Mutating an antibody Fv against a DUF1844 protein

The starting design is an antibody Fv set against a DUF1844 domain-containing protein from unclassified Theionarchaea. Every structure and binding outcome described here comes from computation, not experiment.

Target: MSEESTEPVMDFSIYVLNLVTAALYAFGDLGDEKEKDINTAKSIIDILTMLKEKTKGNLTPEEKKILSESIHDMQMRYLKEIKYL

Starting design: VH: QVQLVQSGAEVKKPGSSVKVSCKASGGSINRYFSSWVRQAPGQGLEWMGWILALADMTNYAQKFQGRVIITADESSNTAYMELNSLKSEDTAVYYCAKGSVHPVEDNPWVFTLSLDIWGQGTMVTVSS VL: DIVLTQTPLSLPVSLGDQASISCRSSQSHVYGNAKIVIHWYLQKPGQSPKLLIYKTSNRASGVPDRFSGSGSGTDFTLKISRVEAEDLGVYFCSQSFVTQPITFGAGTKLELK

This is the structural model for those sequences.
């Protein structure tokens, strides 16, 4: 097991924040009007979903809440984008 | 475009709390980070924290962790900053600012924030 | 936290002078390979700060072309080619990434000598 980490330390919740920001940007929800990249947004949602599976049983209550809410919110935003909602 | 209007000046006693509002018009609070920055008299700018309202995610400066609460209300298009356990050194002008997101190096994981629109500021005076 | 060191802290000028303000960052990268970029703000007396330059060299909307920003690594510069009265005030450099504390330099007061 490696104990080396680069400072500052990236924790799980911060990594989820990066992914949510990237997804929202790809949806065109953040910043100026930009070309939407829905495929990238979907890929990020898939990454978040995979993380939920791989971290099952290994998250703090706060980390689990942040991840679960993020996935739900991004999935709902995706459904709205493809007009299921 | 986006305009930010803050609540009025407040005079507070030590140990009390203050809650400053920042109402946005001309754009949705969900499209940017709402950042809070304060400036003590004659001093520089000090970041307190931000909220990404769309995702209900916050980040606070270590100095204010445990004393600051930043929230947003989508229905009123308003961000709030509450600072608890006030001390005389908390006397400052408190600004809200729109944090606009820019990608860096075409990396889907790295974004910088520019504070491109600022509220007019709210003077909070903490005195006995 | 990323520390930004501005020099000079006070810059007396005559109108029409060229002015140059330095901002030095305590580190050149975040997340291993994401390079630091600098935003510049002007705060005139009694006013809120106003964005001048974002991402090191991009002028914000409505900012005259006499303002230019440059730099890389740890060393960044704001230049004013010909100072006008409306340019007087305090200039702050800043760095900001979504997952890091936002930090500011201490400010540089541009004032008439």
């Amino acid at each position: 097991m490696s104990e080396e980490s680069t400072e500052p330390v990236m924790d799980f919740s911060i990594y989820v924040l990066n992914l949510v920001t990237a997804a929202l940007y790809a949806f065109g929800d953040l910043g100026d009007e930009k070309e939407k990249d829905i495929n990238t947004a979907k890929s990020i949602i898939d990454i978040l979903t995979m993380l939920k599976e791989k971290t099952k049983g290994n998250l703090t209550p706060e980390e689990k809440k942040i991840l679960s809410e993020s996935i739900h919110d991004m999935q709902m935003r995706y459904l709205k984008e493809i007009k299921y909602l | 475009q986006v305009q930010l209007v803050q609540s009025g000046a407040e005079v507070k006693k030590p140990g009390s709390s203050v809650k400053v509002s920042c109402k946005a018009s001309g754009g949705s609070i969900n499209r940017y980070f709402s950042s809070w920055v304060r400036q003590a008299p004659g001093q520089g700018l000090e970041w307190m924290g931000w909220i990404l309202a769309l995702a209900d995610m916050t980040n606070y400066a270590q100095k204010f962790q445990g004393r600051v609460i930043i929230t947003a209300d989508e229905s009123s298009n308003t961000a709030y900053m509450e600072l608890n356990s006030l001390k005389s050194e908390d006397t400052a002008v408190y600004y809200c600012a729109k944090g606009s997101v820019h990608p860096v190096e075409d990396n889907p994981w790295v974004f910088t924030l520019s504070l491109d629109i600022w509220g007019q500021g709210t003077m909070v005076t903490v005195s006995s | 936290d990323i520390v930004l060191t501005q020099t000079p802290l006070s810059l007396p000028v005559s109108l029409g002078d060229q002015a140059s303000i330095s901002c030095r960052s305590s580190q050149s990268h975040v997340y291993g390979n994401a390079k630091i970029v600098i935003h510049w703000y002007l705060q005139k007396p009694g006013q809120s700060p106003k964005l001048l330059i974002y991402k090191t060299s991009n002028r914000a909307s409505g900012v005259p072309d006499r303002f230019s920003g440059s730099g890389s690594g740890t060393d960044f510069t704001l230049k004013i080619s010909r100072v006008e009265a409306e340019d007087l005030g305090v200039y702050f450099c800043s760095q900001s990434f979504v997952t890091q504390p936002i930090t500011f330099g201490a400010g540089t007061k541009l004032e008439l000598k």

Residues are numbered sequentially along each chain, not by an antibody scheme. The Fv lies along a target helix, with heavy-chain W50 and M57 on target L17, heavy-chain W109 on target L19, and heavy-chain F33, P103 and F111 over target T21, A22 and Y25. Heavy-chain R31 and V101 reach the loop that follows, while the light chain meets target M10, I14, L17 and N18. Each round mutates the template, the best design so far.

1. Light-chain T99->R replaces a threonine that rests on target I14 and N18. The mutation makes predicted binding weaker. The arginine lies against target L17 instead, and the pose shifts, taking heavy-chain W50 and M57 and light-chain V98 off that leucine. A long, charged side chain seems to disrupt this hydrophobic cluster, and the template stays.

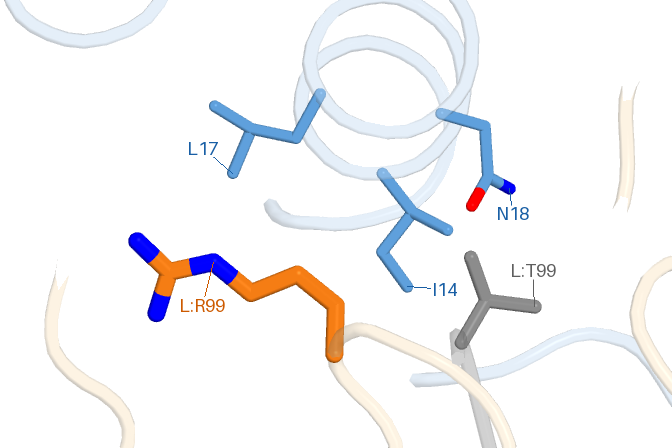
Light-chain T99->R beside target I14, L17 and N18, with the old side chain gray, the new one orange and target residues blue. In every panel, a dashed line is a polar contact in that particular model; the text counts only contacts that most of the models share.

2. Heavy-chain Y32->I / light-chain V98->T alters a tyrosine that grazes target L30 and a valine seated on target L17. Relative to the template, the pair is predicted to bind worse and is dropped. The isoleucine has no steady contact, and the threonine only brushes target N18. In the shifted pose, heavy-chain K98 gains a salt bridge to target D32, which apparently cannot offset reduced packing on target L17 and a lost hydrogen bond to target G28.

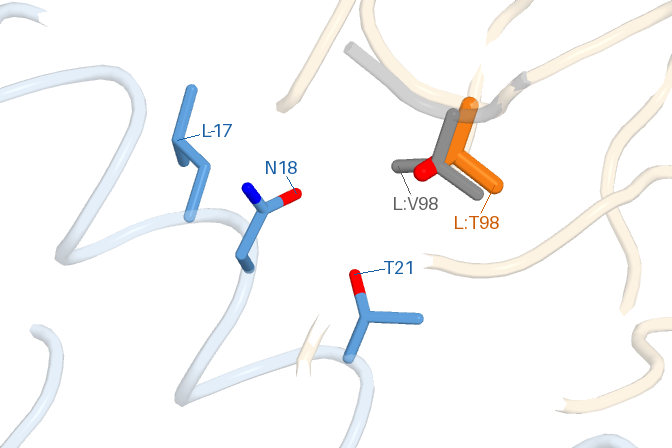
Light-chain V98->T with target L17, N18 and T21.

3. Heavy-chain L52->P replaces a leucine in faint contact with target T21, L24 and L30. Against the target, it makes for an essentially unchanged binder in the model and is not kept. The proline skims target L17, which heavy-chain W50 leaves. The leucine probably contributes little at this stage.

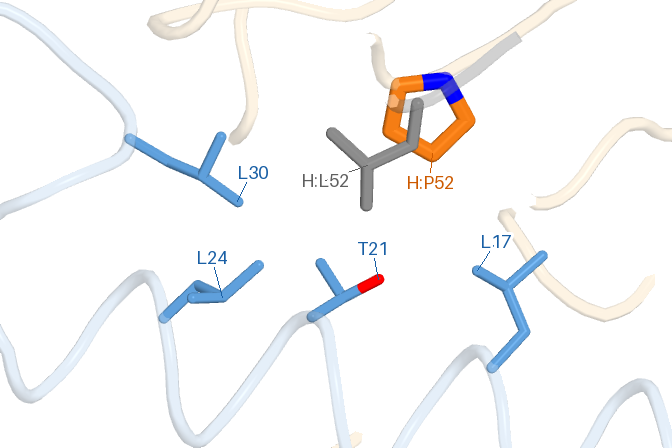
Heavy-chain L52->P among target L17, T21, L24 and L30.

4. Heavy-chain W109->Y exchanges the aromatic ring lying on target L19. The mutation greatly improves predicted binding and enters the template. The tyrosine packs against target I44 and its backbone hydrogen-bonds to target N18, while heavy-chain V101 gains target Y25. The smaller ring plausibly fits better between the target helices, letting the binder loop settle.

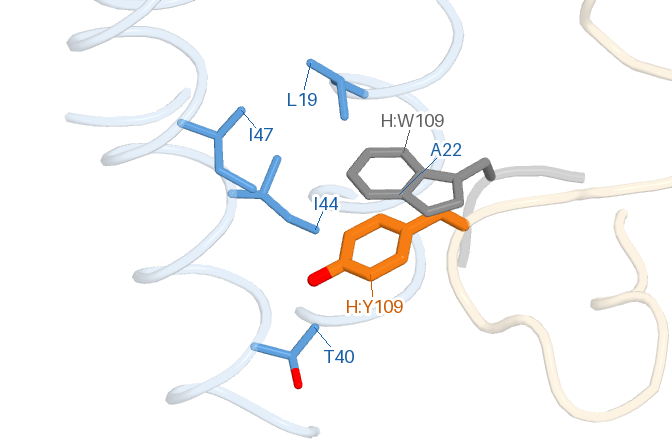
Heavy-chain W109->Y with target L19, A22, T40, I44 and I47.

5. Heavy-chain L54->N / F111->L changes a leucine touching target L24 and D29 and a phenylalanine spanning target T21, A22 and Y25. The pair makes computed binding stronger, and both are carried forward. The asparagine retains target L24, and the new leucine retains target T21 and A22. Heavy-chain V101 trades target L30 for T21, heavy-chain P108 reaches target T40, and light-chain V98 meets target N18. Less bulk over the helix may let neighbours close in, though neither mutation can be credited alone.

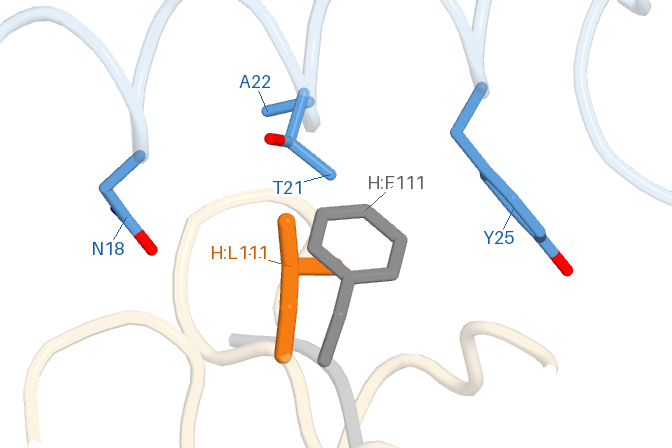
Heavy-chain F111->L facing target N18, T21, A22 and Y25.

6. Heavy-chain P108->V / light-chain Q100->Y replaces a proline on target T40 and a glutamine just within reach of target P8. Relative to the template, the variant is expected to bind about the same and is set aside. The valine moves to target A22, the tyrosine leans on target P8, and heavy-chain M57 adds target V16. These gains may simply balance the lost contact.

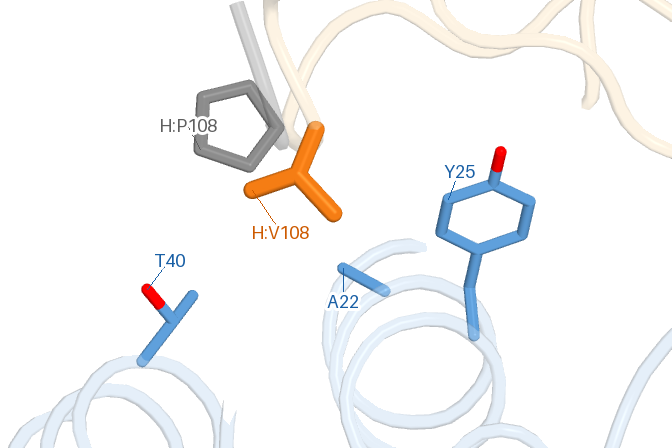
Heavy-chain P108->V near target A22, Y25 and T40.

7. Heavy-chain R31->S / light-chain Y31->F removes an arginine that hydrogen-bonds to the backbone of target G28, D29 and G31, and a tyrosine now without steady contact. The pair makes for a binder of about equal predicted strength, so the template holds. The serine only grazes the target loop and the phenylalanine stays free, while heavy-chain F33 gains target L17 and heavy-chain M57 gains target V16. The arginine's bonds appear dispensable, or else are compensated.

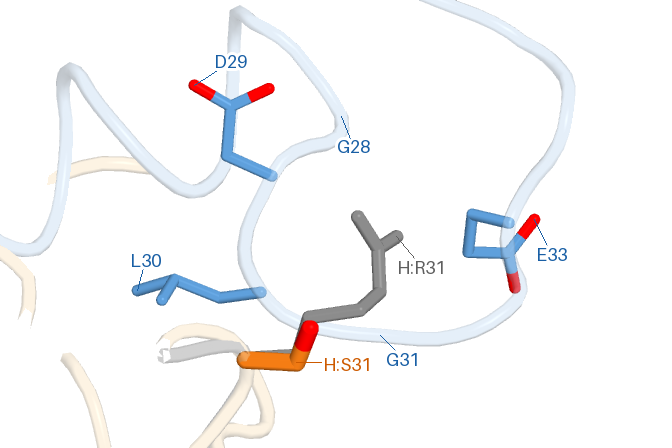
Heavy-chain R31->S beside target G28, D29, L30 and G31.

8. Heavy-chain M57->V / light-chain G32->Y changes a methionine on target L17 and a glycine with no lasting contact. The combination impairs modelled binding and is discarded. The valine still meets target L17, and the tyrosine finds no partner. Light-chain V98 slips from target N18 to T21, which heavy-chain V101 loses. That rearrangement may be the cost, but its source is unresolved.

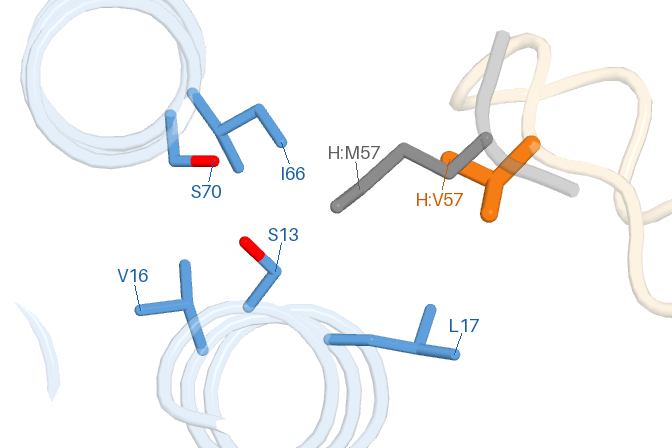
Heavy-chain M57->V with target S13, V16, L17, I66 and S70.

9. Heavy-chain R31->Y / light-chain P101->V replaces the loop-binding arginine and a proline with no steady hold on the target. The pair makes predicted binding far weaker, leaving the template as it is. The tyrosine rests on target D29 without the hydrogen bonds, and the valine remains unengaged. Since serine also gives up those bonds, a poorly fitting ring or the loss of the proline is a likelier cause.

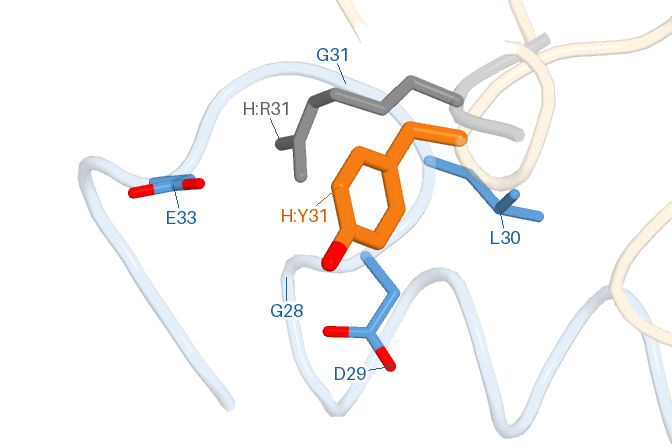
Heavy-chain R31->Y beside target G28, D29, L30 and G31.

10. Heavy-chain L111->Y replaces the leucine covering target T21 and A22. Relative to the template, it is computed to bind worse, so leucine stays. The tyrosine adds target Y25, but heavy-chain V101 loses target T21 and heavy-chain P108 loses target T40. Both contacts appear in round 5 when phenylalanine leaves, suggesting that a ring here holds its neighbours off the target.

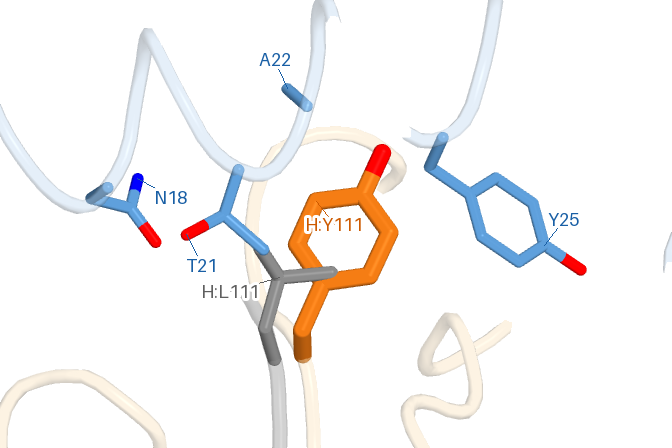
Heavy-chain L111->Y facing target N18, T21, A22 and Y25.

11. Heavy-chain N30->H / light-chain P101->V changes an asparagine at the fringe of target D29 and L30, along with the same unengaged proline. The result is a practically unchanged binder by prediction, and it is not adopted. The histidine stays peripheral and the valine makes no steady contact, with small packing changes elsewhere. Tolerance of the valine here points to heavy-chain Y31 as the main liability in round 9.

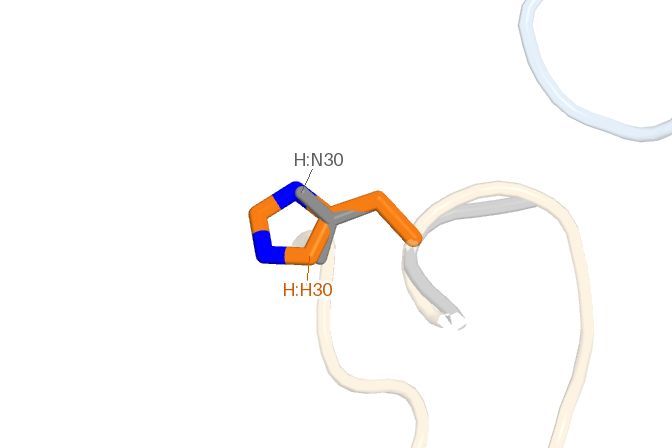
Heavy-chain N30->H, with no target residue near enough to draw.

12. Heavy-chain V101->N / light-chain T99->L alters a valine on target T21 and Y25 and a threonine on target I14 and N18. Together they severely impair predicted binding and are dropped. The asparagine keeps only target Y25 and the leucine only target N18, while other binder residues release target L17, L19 and L24. A polar amide may suit the valine's site poorly, though the leucine could share the blame.

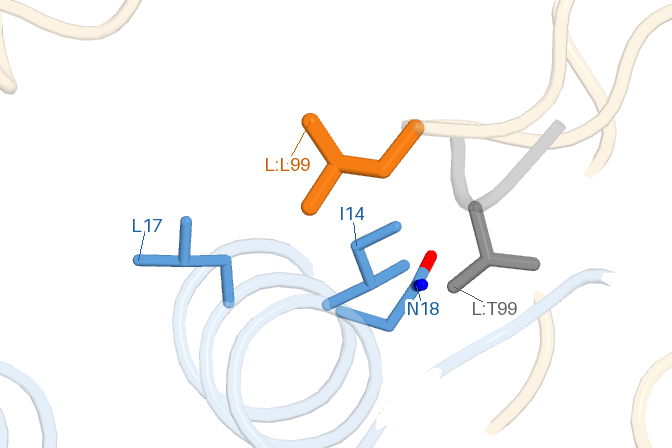
Light-chain T99->L with target I14, L17 and N18, the old binder laid onto the new pose.

13. Heavy-chain P103->W replaces the proline lying against target Y25. It makes modelled binding much weaker, and proline is retained. The tryptophan touches target A22 and Y25, but heavy-chain V101 loses target T21 and heavy-chain Y109 loses its template contact with target L19. The large indole probably wedges the binder loop away from the helix.

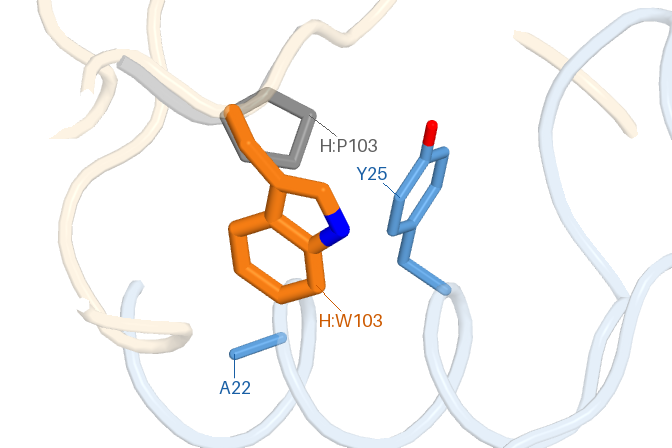
Heavy-chain P103->W next to target A22 and Y25.

14. Heavy-chain R31->P / L111->I changes the arginine bonded to the target loop and the leucine on target T21 and A22. Relative to the template, the pair is expected to bind far worse and is rejected. The isoleucine keeps its partners and adds a backbone hydrogen bond to target N18, but the proline merely rests on target L30, and contacts elsewhere with target L19 and L24 lapse. Proline, rigid and lacking a backbone NH, may distort its loop, although the isoleucine's branching could also matter.

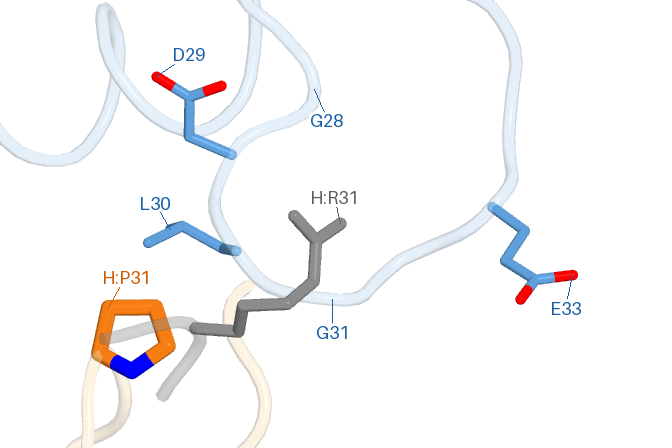
Heavy-chain R31->P beside target G28, D29, L30 and G31.

15. Heavy-chain F33->V / light-chain Y31->Q replaces a phenylalanine on target T21 and a tyrosine with no steady contact. The pair makes for a better predicted binder and becomes the template. The valine has no lasting contact, and the glutamine just brushes target N18. Heavy-chain L52 now settles on target T21 and L24, and heavy-chain M57 gains target V16, though light-chain V98 leaves target L17. Removing a ring may make room for this packing, but the mutations are not tested separately.

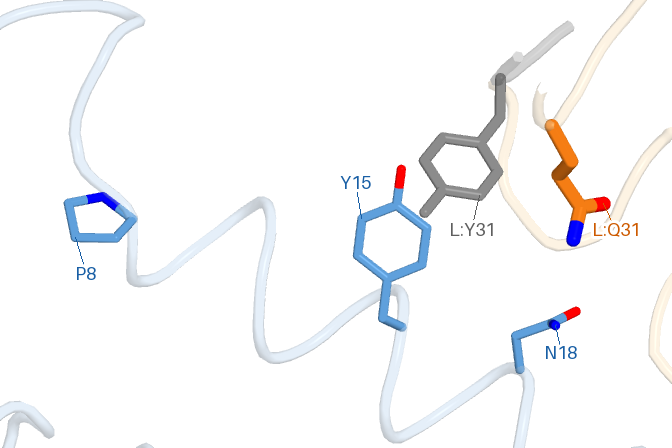
Light-chain Y31->Q with target P8, Y15 and N18.

This last template is the best design, carrying heavy-chain F33->V / L54->N / W109->Y / F111->L and light-chain Y31->Q. It is predicted to bind far better than the start, with a confidently modelled interface.

Final design: VH: QVQLVQSGAEVKKPGSSVKVSCKASGGSINRYVSSWVRQAPGQGLEWMGWILANADMTNYAQKFQGRVIITADESSNTAYMELNSLKSEDTAVYYCAKGSVHPVEDNPYVLTLSLDIWGQGTMVTVSS VL: DIVLTQTPLSLPVSLGDQASISCRSSQSHVQGNAKIVIHWYLQKPGQSPKLLIYKTSNRASGVPDRFSGSGSGTDFTLKISRVEAEDLGVYFCSQSFVTQPITFGAGTKLELK

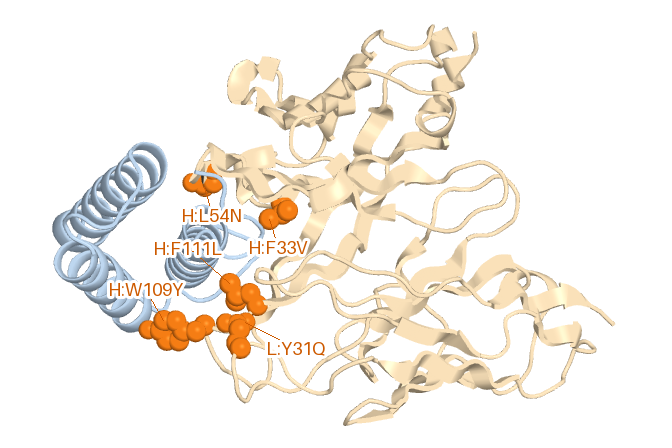
The final complex, with the target pale blue, the binder pale orange and side chains that differ from the start as orange spheres.

The predictions favor compact, mostly nonpolar side chains along the target helix from I14 to Y25. Heavy-chain V101, P103 and L111 cover target T21, A22 and Y25, and heavy-chain W50, L52 and M57 surround target L17. The clearest single preference is tyrosine over tryptophan at heavy-chain 109, where it meets target L19, I44 and I47 and bonds through its backbone to target N18. Small light-chain V98 and T99 also rest on that asparagine. Heavy-chain N54 with L111, and heavy-chain V33 with light-chain Q31, are favored as pairs.

At the target loop, heavy-chain 31 accepts arginine or serine, whereas variants bearing tyrosine or proline fare badly. The predictions also disfavor large rings at heavy-chain 103 and 111, arginine at light-chain 99 and, less certainly, polar replacements for heavy-chain V101 or light-chain V98. On this surface, a side chain that gains a contact by displacing its neighbours tends to lower predicted binding.